The target is a HEAT repeat-containing protein from Micromonosporaceae, or possibly one domain of it. The site we are looking at is mostly helical, with a little loop, and mixes nonpolar side chains with polar and charged ones.

Here is the target's sequence: MTEQPEDQQLWAALVAAEQERAHRRAEFYQHAKSRTGIIAQALNGSRWDQGVALEFLAVLPEDVPAVLDRLIELSLSHGWALAARQAIAPAWRTGRLGELPQKVMALLDHADEDEYRRLAELLDHIQARDVLRELVNRAKTSADPDIREVAEDFAEPNR

And here is the 64-residue minibinder we start from: MTFEELVEQVAATLNPQEREIFLKHAAKLSKWYGGPGAELDPEEVARIKRFLLEAVQYDLDEAQ

The predicted pose of the binder on its target:
């Protein structure tokens, strides 16, 4: 090796990669012809595809309704739960997700304690107060003491 | 903070060319958030600001 990389060269390469990423994000946003469809495919792709898609969905509430089922599923995952909630929140707040309550309540029919808790966390994060209240009411009557604990943890309006 | 307040805060830091581009993109995004009065949490503010400033830089680069 005739030359060792210097720390300044590593830094410059990192900065150049960040600039390239920013450029390509803006380019995709402004010029993609099938934006929503590509983002939907990416949510089922590699971890890199999923991360990029979730970053877009967090600022593109218009695209969220088309991928709501997948986002709810991801909100139950360990790795993507926060990113999925962040993507859902603006679309819920702007009235775009009218089917979200029905979808959540249907999932509760087969949910274990972890899923109940993850769904409660989603509803709390996005401030879906009526839906959270209904989840809590259902959890109160569960035969599973761990699910009843979810009801206790989320019962108060201002946690 | 509201979307409008975010827009005013960021626009104040931009030169006239950047500001014109920024306001164009902000107006488009504002419609998706329910308009200028839409309340944003701090993490949304950060994401929206980054997204809009990236769009400004892209347009400036393309103008060269």
């Amino acid at each position: 090796m005739t030359e060792q990389p210097e720390d300044q060269q590593l830094w410059a390469a990192l900065v150049a990669a960040e600039q390239e990423r920013a450029h390509r994000r803006a380019e995709f946003y402004q010029h993609a012809k099938s934006r929503t469809g590509i983002i939907a495919q990416a949510l089922n792709g590699s971890r890199w595809d999923q991360g990029v898609a979730l970053e877009f969905l967090a600022v593109l509430p218009e695209d969220v309704p088309a991928v709501l089922d997948r986002l709810i599923e991801l909100s139950l995952s360990h790795g993507w739960a926060l990113a999925a909630r962040q993507a859902i929140a603006p679309a819920w707040r702007t009235g775009r997700l009218g089917e979200l309550p029905q979808k959540v309540m249907a999932l509760l029919d087969h949910a274990d304690e972890d899923e109940y808790r993850r769904l409660a966390e989603l509803l709390d994060h996005i401030q879906a107060r009526d839906v959270l209240r209904e989840l809590v009411n259902r959890a109160k009557t569960s035969a599973d003491p761990d699910i009843r604990e979810v009801a206790e943890d989320f019962a108060e309006p201002n946690r | 903070m509201t979307f409008e307040e975010l827009v005013e805060q960021v626009a104040a830091t931009l030169n006239p060319q950047e500001r014109e581009i920024f306001l164009k993109h902000a107006a488009k995004l504002s419609k998706w958030y329910g308009g200028p009065g839409a309340e944003l949490d701090p993490e949304e503010v950060a994401r929206i600001k980054r997204f809009l400033l990236e769009a400004v830089q892209y347009d400036l680069d393309e103008a060269q």

All the structures and binding effects that follow are computed by a predictive model, and none is measured at the bench. Each variant is made from, and compared with, the best design so far, which I call the working design.

We begin with W32K, which is predicted to weaken binding severely. Trp32, in the binder's second helix, rests against the target's Tyr29, Leu60, Pro61 and Glu62, hydrogen-bonds to Glu62 and has a backbone hydrogen bond with Arg96. The lysine variant cannot be placed reliably, but a positive charge may be unwelcome so near Arg96.

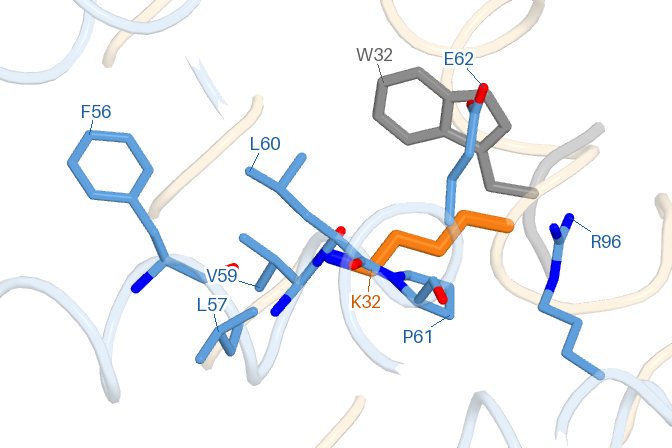
W32K laid onto the earlier pose, with the old side chain gray, the new one orange and target residues, including Pro61, Glu62 and Arg96, blue. Here and below, any dashes link polar atoms that lie close in one sampled model; the discussion ignores those that don't recur across predictions.

R47T scores below the working design. Arg47, in the binder's third helix, lies against the target's Ala58 and Gln86. Threonine may be too short to reach them, though the variant's pose is too uncertain to tell.

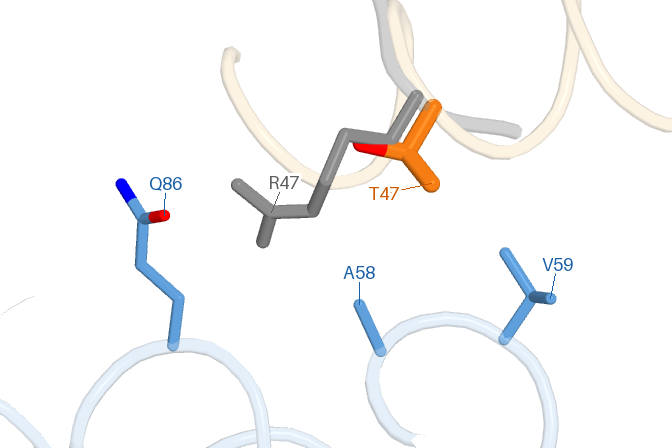
R47T, with target Ala58, Val59 and Gln86.

The pair W32I+R47Y is predicted to impair binding. It replaces both the tryptophan beside target Pro61 and the arginine beside target Gln86. No dependable pose emerges, and we cannot divide the loss between the swaps.

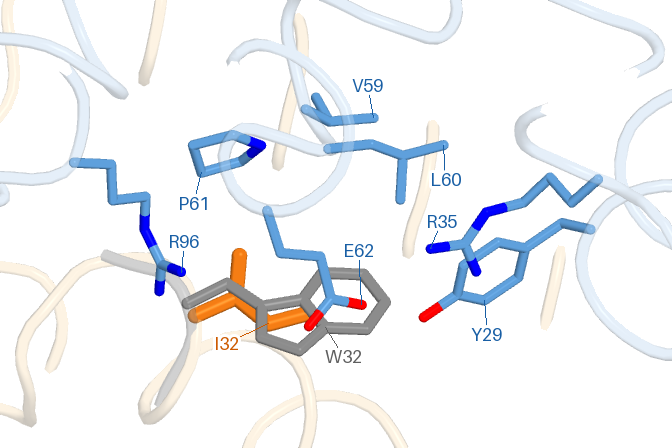
W32I, with target Tyr29, Pro61, Glu62 and Arg96.

W32G is predicted to strengthen binding. The tryptophan's side-chain contacts disappear, yet the backbone hydrogen bond to target Arg96 survives, and the binder's Lys31 adds another. Removing the bulk plausibly lets this stretch of backbone settle against the arginine. Gly32 joins the working design.

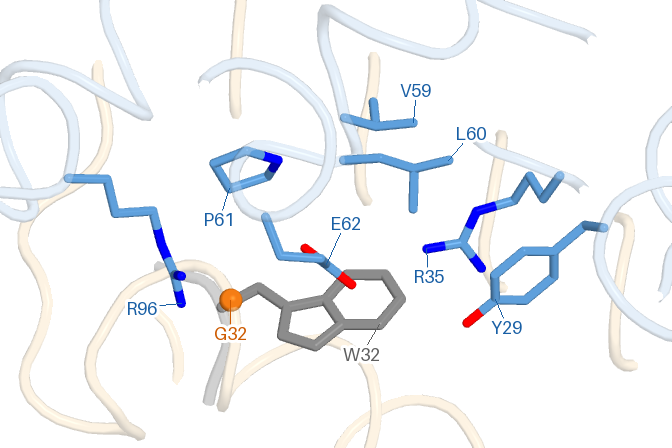
W32G, with target Tyr29, Leu60, Pro61, Glu62 and Arg96.

With E44V, the design is predicted to bind more weakly. Glu44, in the binder's third helix, forms a salt bridge with target Arg93, whereas valine leans on target Pro90. That nonpolar contact apparently does not repay the lost charge pair. Elsewhere, binder Lys28 meets target Tyr29, and binder Tyr58 loses its packing against target His31.

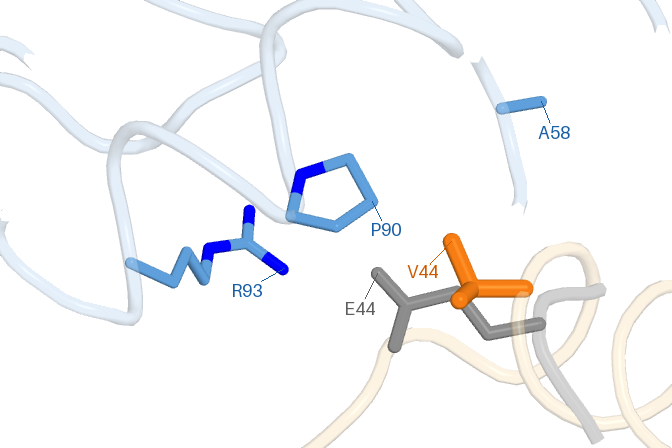
E44V, with target Ala58, Pro90 and Arg93.

Y58T scores far below the working design. From the binder's third helix, Tyr58 spreads across the target's His23, Ala26, Glu27, Gln30 and His31, and hydrogen-bonds to His31. Threonine reaches only His23 and Ala26, so the lost coverage is the likely cause. The binder's Glu62 also ends up near target Glu27, a pairing of negative charges that may add to the cost.

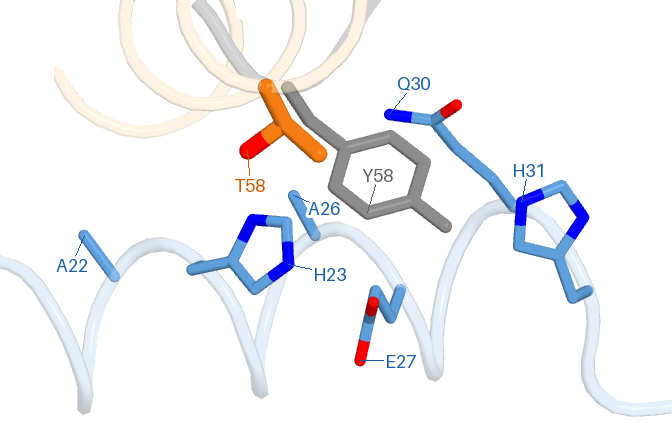
Y58T, with target His23, Ala26, Glu27, Gln30 and His31.

E54M is predicted to impair binding sharply. Glu54, on the same binder helix, sits against target Ala22 and forms a salt bridge with target Arg25. Methionine offers length without charge, which suggests that the salt bridge matters, although there is no trustworthy pose to inspect.

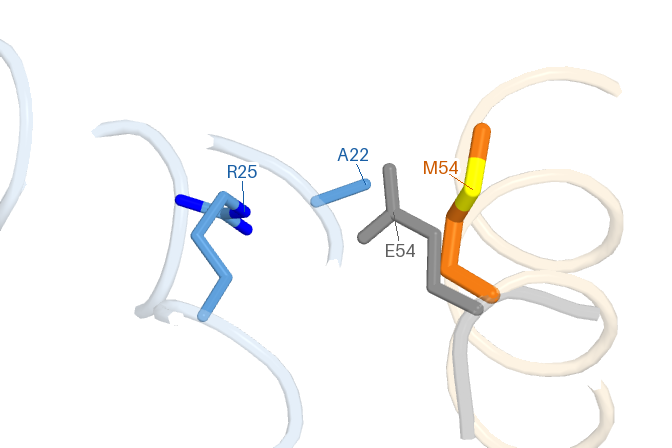
E54M, with target Ala22 and Arg25.

With A55L, the design is predicted to bind more tightly. The binder's Ala55 only grazes the target's Ala26 and Gln30, while leucine nestles against both and reaches Tyr29 too. It seems to fill space that alanine leaves empty. Meanwhile binder Glu44 gains contact with target Pro90, and binder His25 loses touch with target Gln30. We carry Leu55 forward.

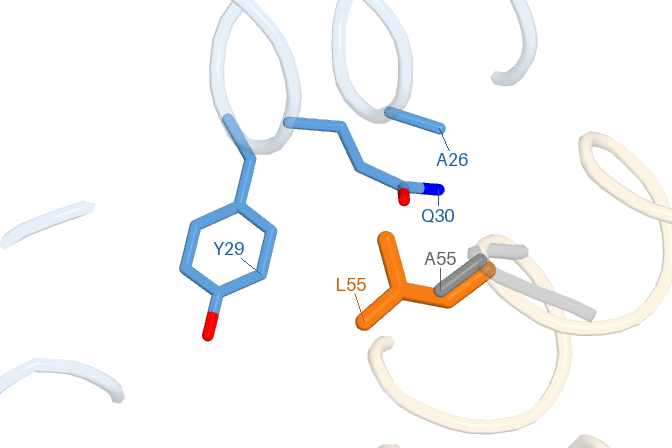
A55L, with target Ala26, Tyr29 and Gln30.

E54L+D59Q is predicted to weaken binding greatly. Leu54 lies against the target's Glu18 and Gln19, with no bridge to Arg25, and Gln59 lacks the hydrogen bond that Asp59 makes to target Gln30. The whole binder shifts: its Phe51 leaves the target's Tyr29 and Phe56, and its Lys31 lets go of target Arg96. New contacts, including a salt bridge from binder Arg50 to target Glu18, evidently do not compensate. Either swap, or both, could be responsible.

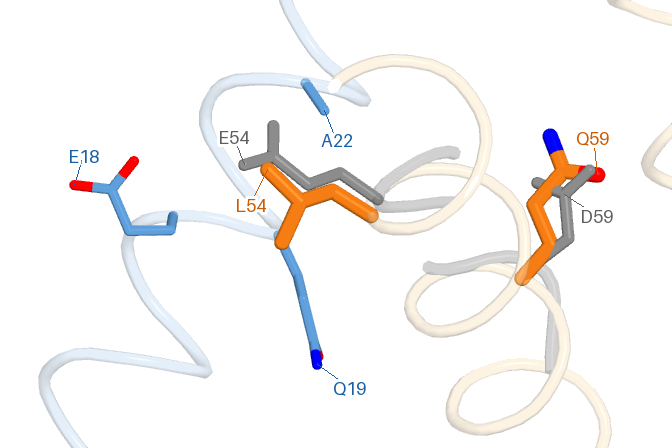
E54L+D59Q, with the old binder laid onto the new pose beside target Glu18, Gln19 and Ala22.

Y33V+D59S scores below the working design. Tyr33, in the binder's second helix, fits against the target's Val59, Pro61 and Pro90 and hydrogen-bonds to the backbone of Val59. Valine has only a backbone hydrogen bond with target Arg93. Ser59 merely brushes target Gln30, and binder Leu55 loses its packing there. Both swaps give up contacts, so neither can take the blame alone.

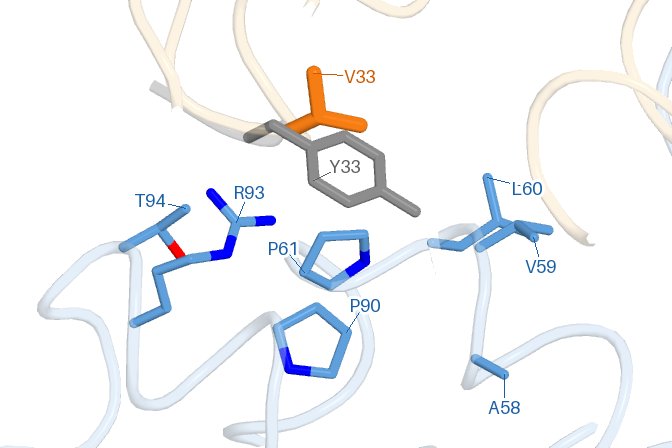
Y33V, with target Val59, Pro61, Pro90 and Arg93.

G32Y is predicted to weaken binding. The tyrosine touches the target's Pro61, Glu62 and Arg96 and hydrogen-bonds to Glu62, but glycine's backbone bond to Arg96 is gone. Binder Tyr33 also loses its packing with target Val59, as does binder Phe51 with target Phe56. A large ring here appears to gain contacts at the expense of the surrounding fit.

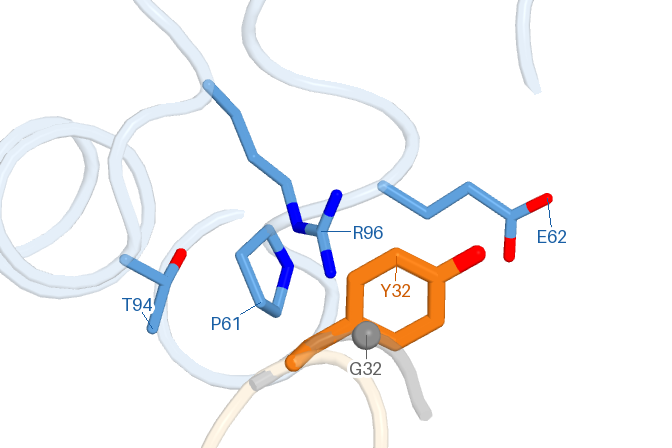
G32Y, with target Pro61, Glu62 and Arg96.

With D59L, the design is predicted to bind much more weakly. Leucine cannot replace the aspartate's hydrogen bond to target Gln30 and hardly meets that residue, while binder Leu55 slips off target Ala26. A new hydrogen bond from binder Glu62 to target His31 does not rescue it. The variant containing Ser59 also lacks the Gln30 bond yet suffers less, so a greasy side chain may carry an extra cost here.

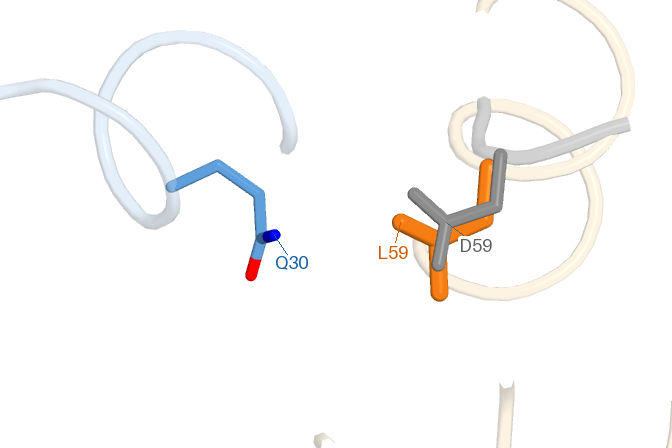
D59L, with target Gln30.

Y33S is predicted to impair binding. Serine keeps a hydroxyl but only skims the target's Thr94 and Arg96. Presumably it takes the tyrosine ring both to cover the target's Pro61 and Pro90 and to hold that hydroxyl within reach of the Val59 backbone.

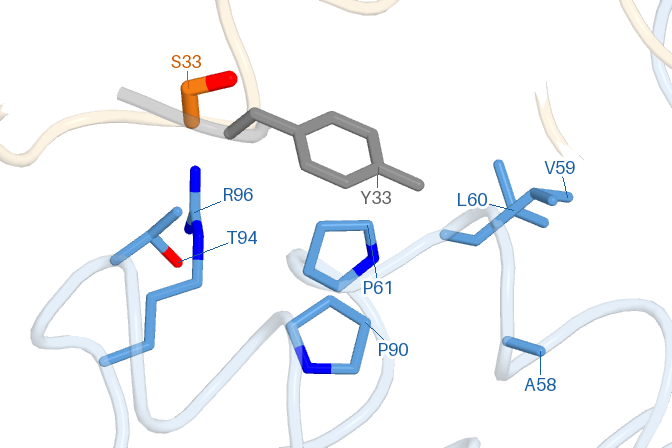
Y33S, with target Val59, Pro61, Pro90, Thr94 and Arg96.

R50N scores about level with the working design. Arg50, in the binder's third helix, sits near the target's positively charged Arg21 and Arg25, and asparagine makes no lasting contact. You might expect relief from repulsion to help, but that repulsion seems to cost little. Arg50 stays.

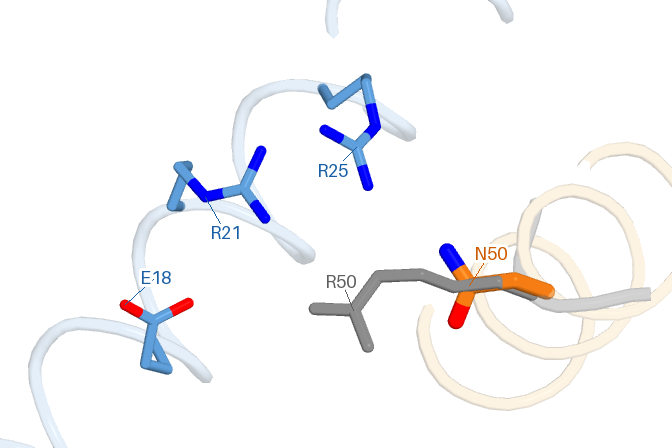
R50N, with target Glu18, Arg21 and Arg25.

E18Q+D41T is predicted to improve binding. Position 18, in the binder's second helix, has no persistent target contact as either glutamate or glutamine. Position 41, in a binder loop, only grazes target Arg93 before and after. Each swap removes a negative charge, but the contacts do not explain the gain, and neither is tested alone. Both enter the working design.

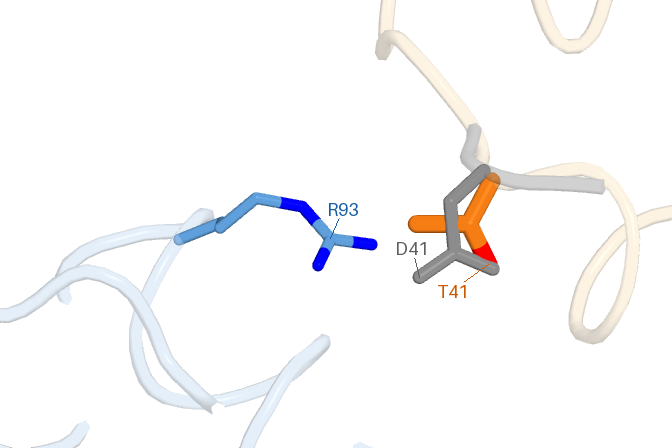
D41T, with target Arg93.

Y33I scores below this new working design. Isoleucine still touches target Pro61, but gives up the tyrosine's packing with Val59 and Pro90 and its hydrogen bond. Although binder Glu39 picks up a backbone hydrogen bond with target Arg93, a side chain that is simply nonpolar does not seem to be enough.

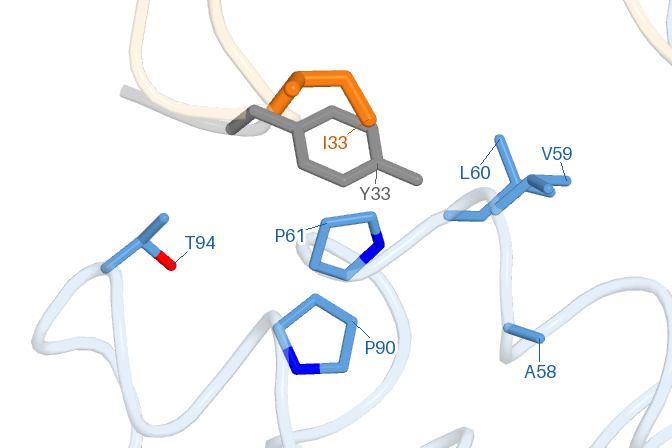
Y33I, with target Val59, Pro61 and Pro90.

R50T leaves predicted binding essentially unchanged. Threonine removes the positive charge near target Arg21 and forms no stable contact of its own. As with asparagine, this suggests a tolerant position, and we keep the arginine.

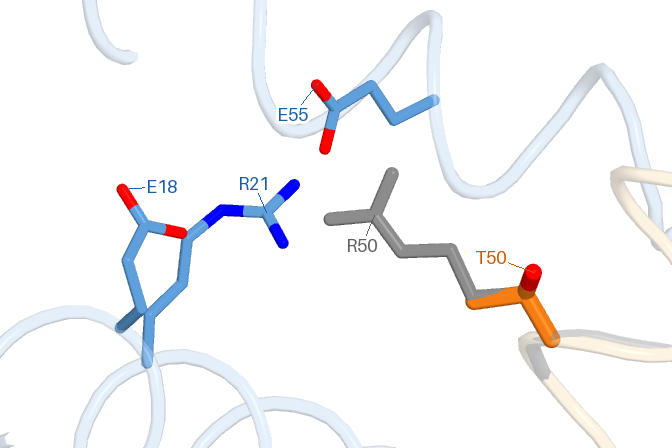
R50T, with target Glu18, Arg21 and Glu55.

The best design in the series therefore carries E18Q+W32G+D41T+A55L. It is predicted to bind far more tightly than the start, and its interface is modelled with confidence.

Here is its sequence: MTFEELVEQVAATLNPQQREIFLKHAAKLSKGYGGPGAELTPEEVARIKRFLLELVQYDLDEAQ

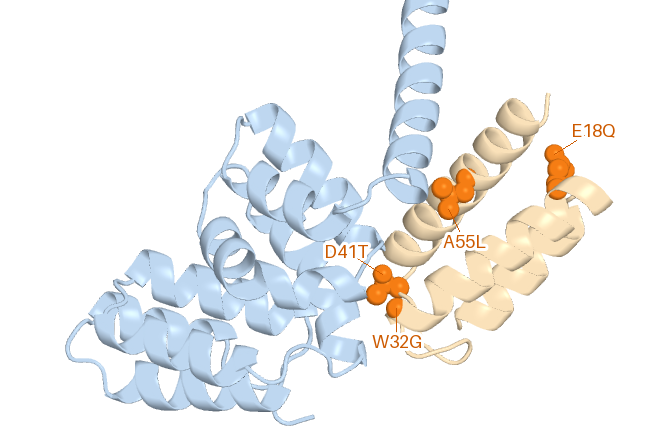
The whole final complex, with the target pale blue, the binder pale orange and the side chains that differ from the start as orange spheres.

So what does this target want from a binder? The predictions favor tyrosine at binder positions 33 and 58, each combining broad packing with a hydrogen bond, the first around target Val59, Pro61 and Pro90, the second along the target helix from His23 to His31. They prefer leucine to alanine at 55, against target Ala26 and Tyr29. The binder's Phe51 covers nearby nonpolar surface, though no swap tests it.

Around that packing, they favor matched polar partners: Glu54 for target Arg25, Glu44 for target Arg93 and Asp59 for target Gln30, with the long Arg47 reaching target Ala58 and Gln86. At binder position 32, glycine does best of the residues tried, leaving the backbone to engage target Arg96. Neutral residues at 18 and 41 are favored as a pair, for reasons that remain unclear, and position 50 tolerates smaller polar side chains. The changes to avoid, by these predictions, are shrinking either tyrosine, putting bulk or positive charge at 32, and trading the acids at 44, 54 or 59 for nonpolar residues.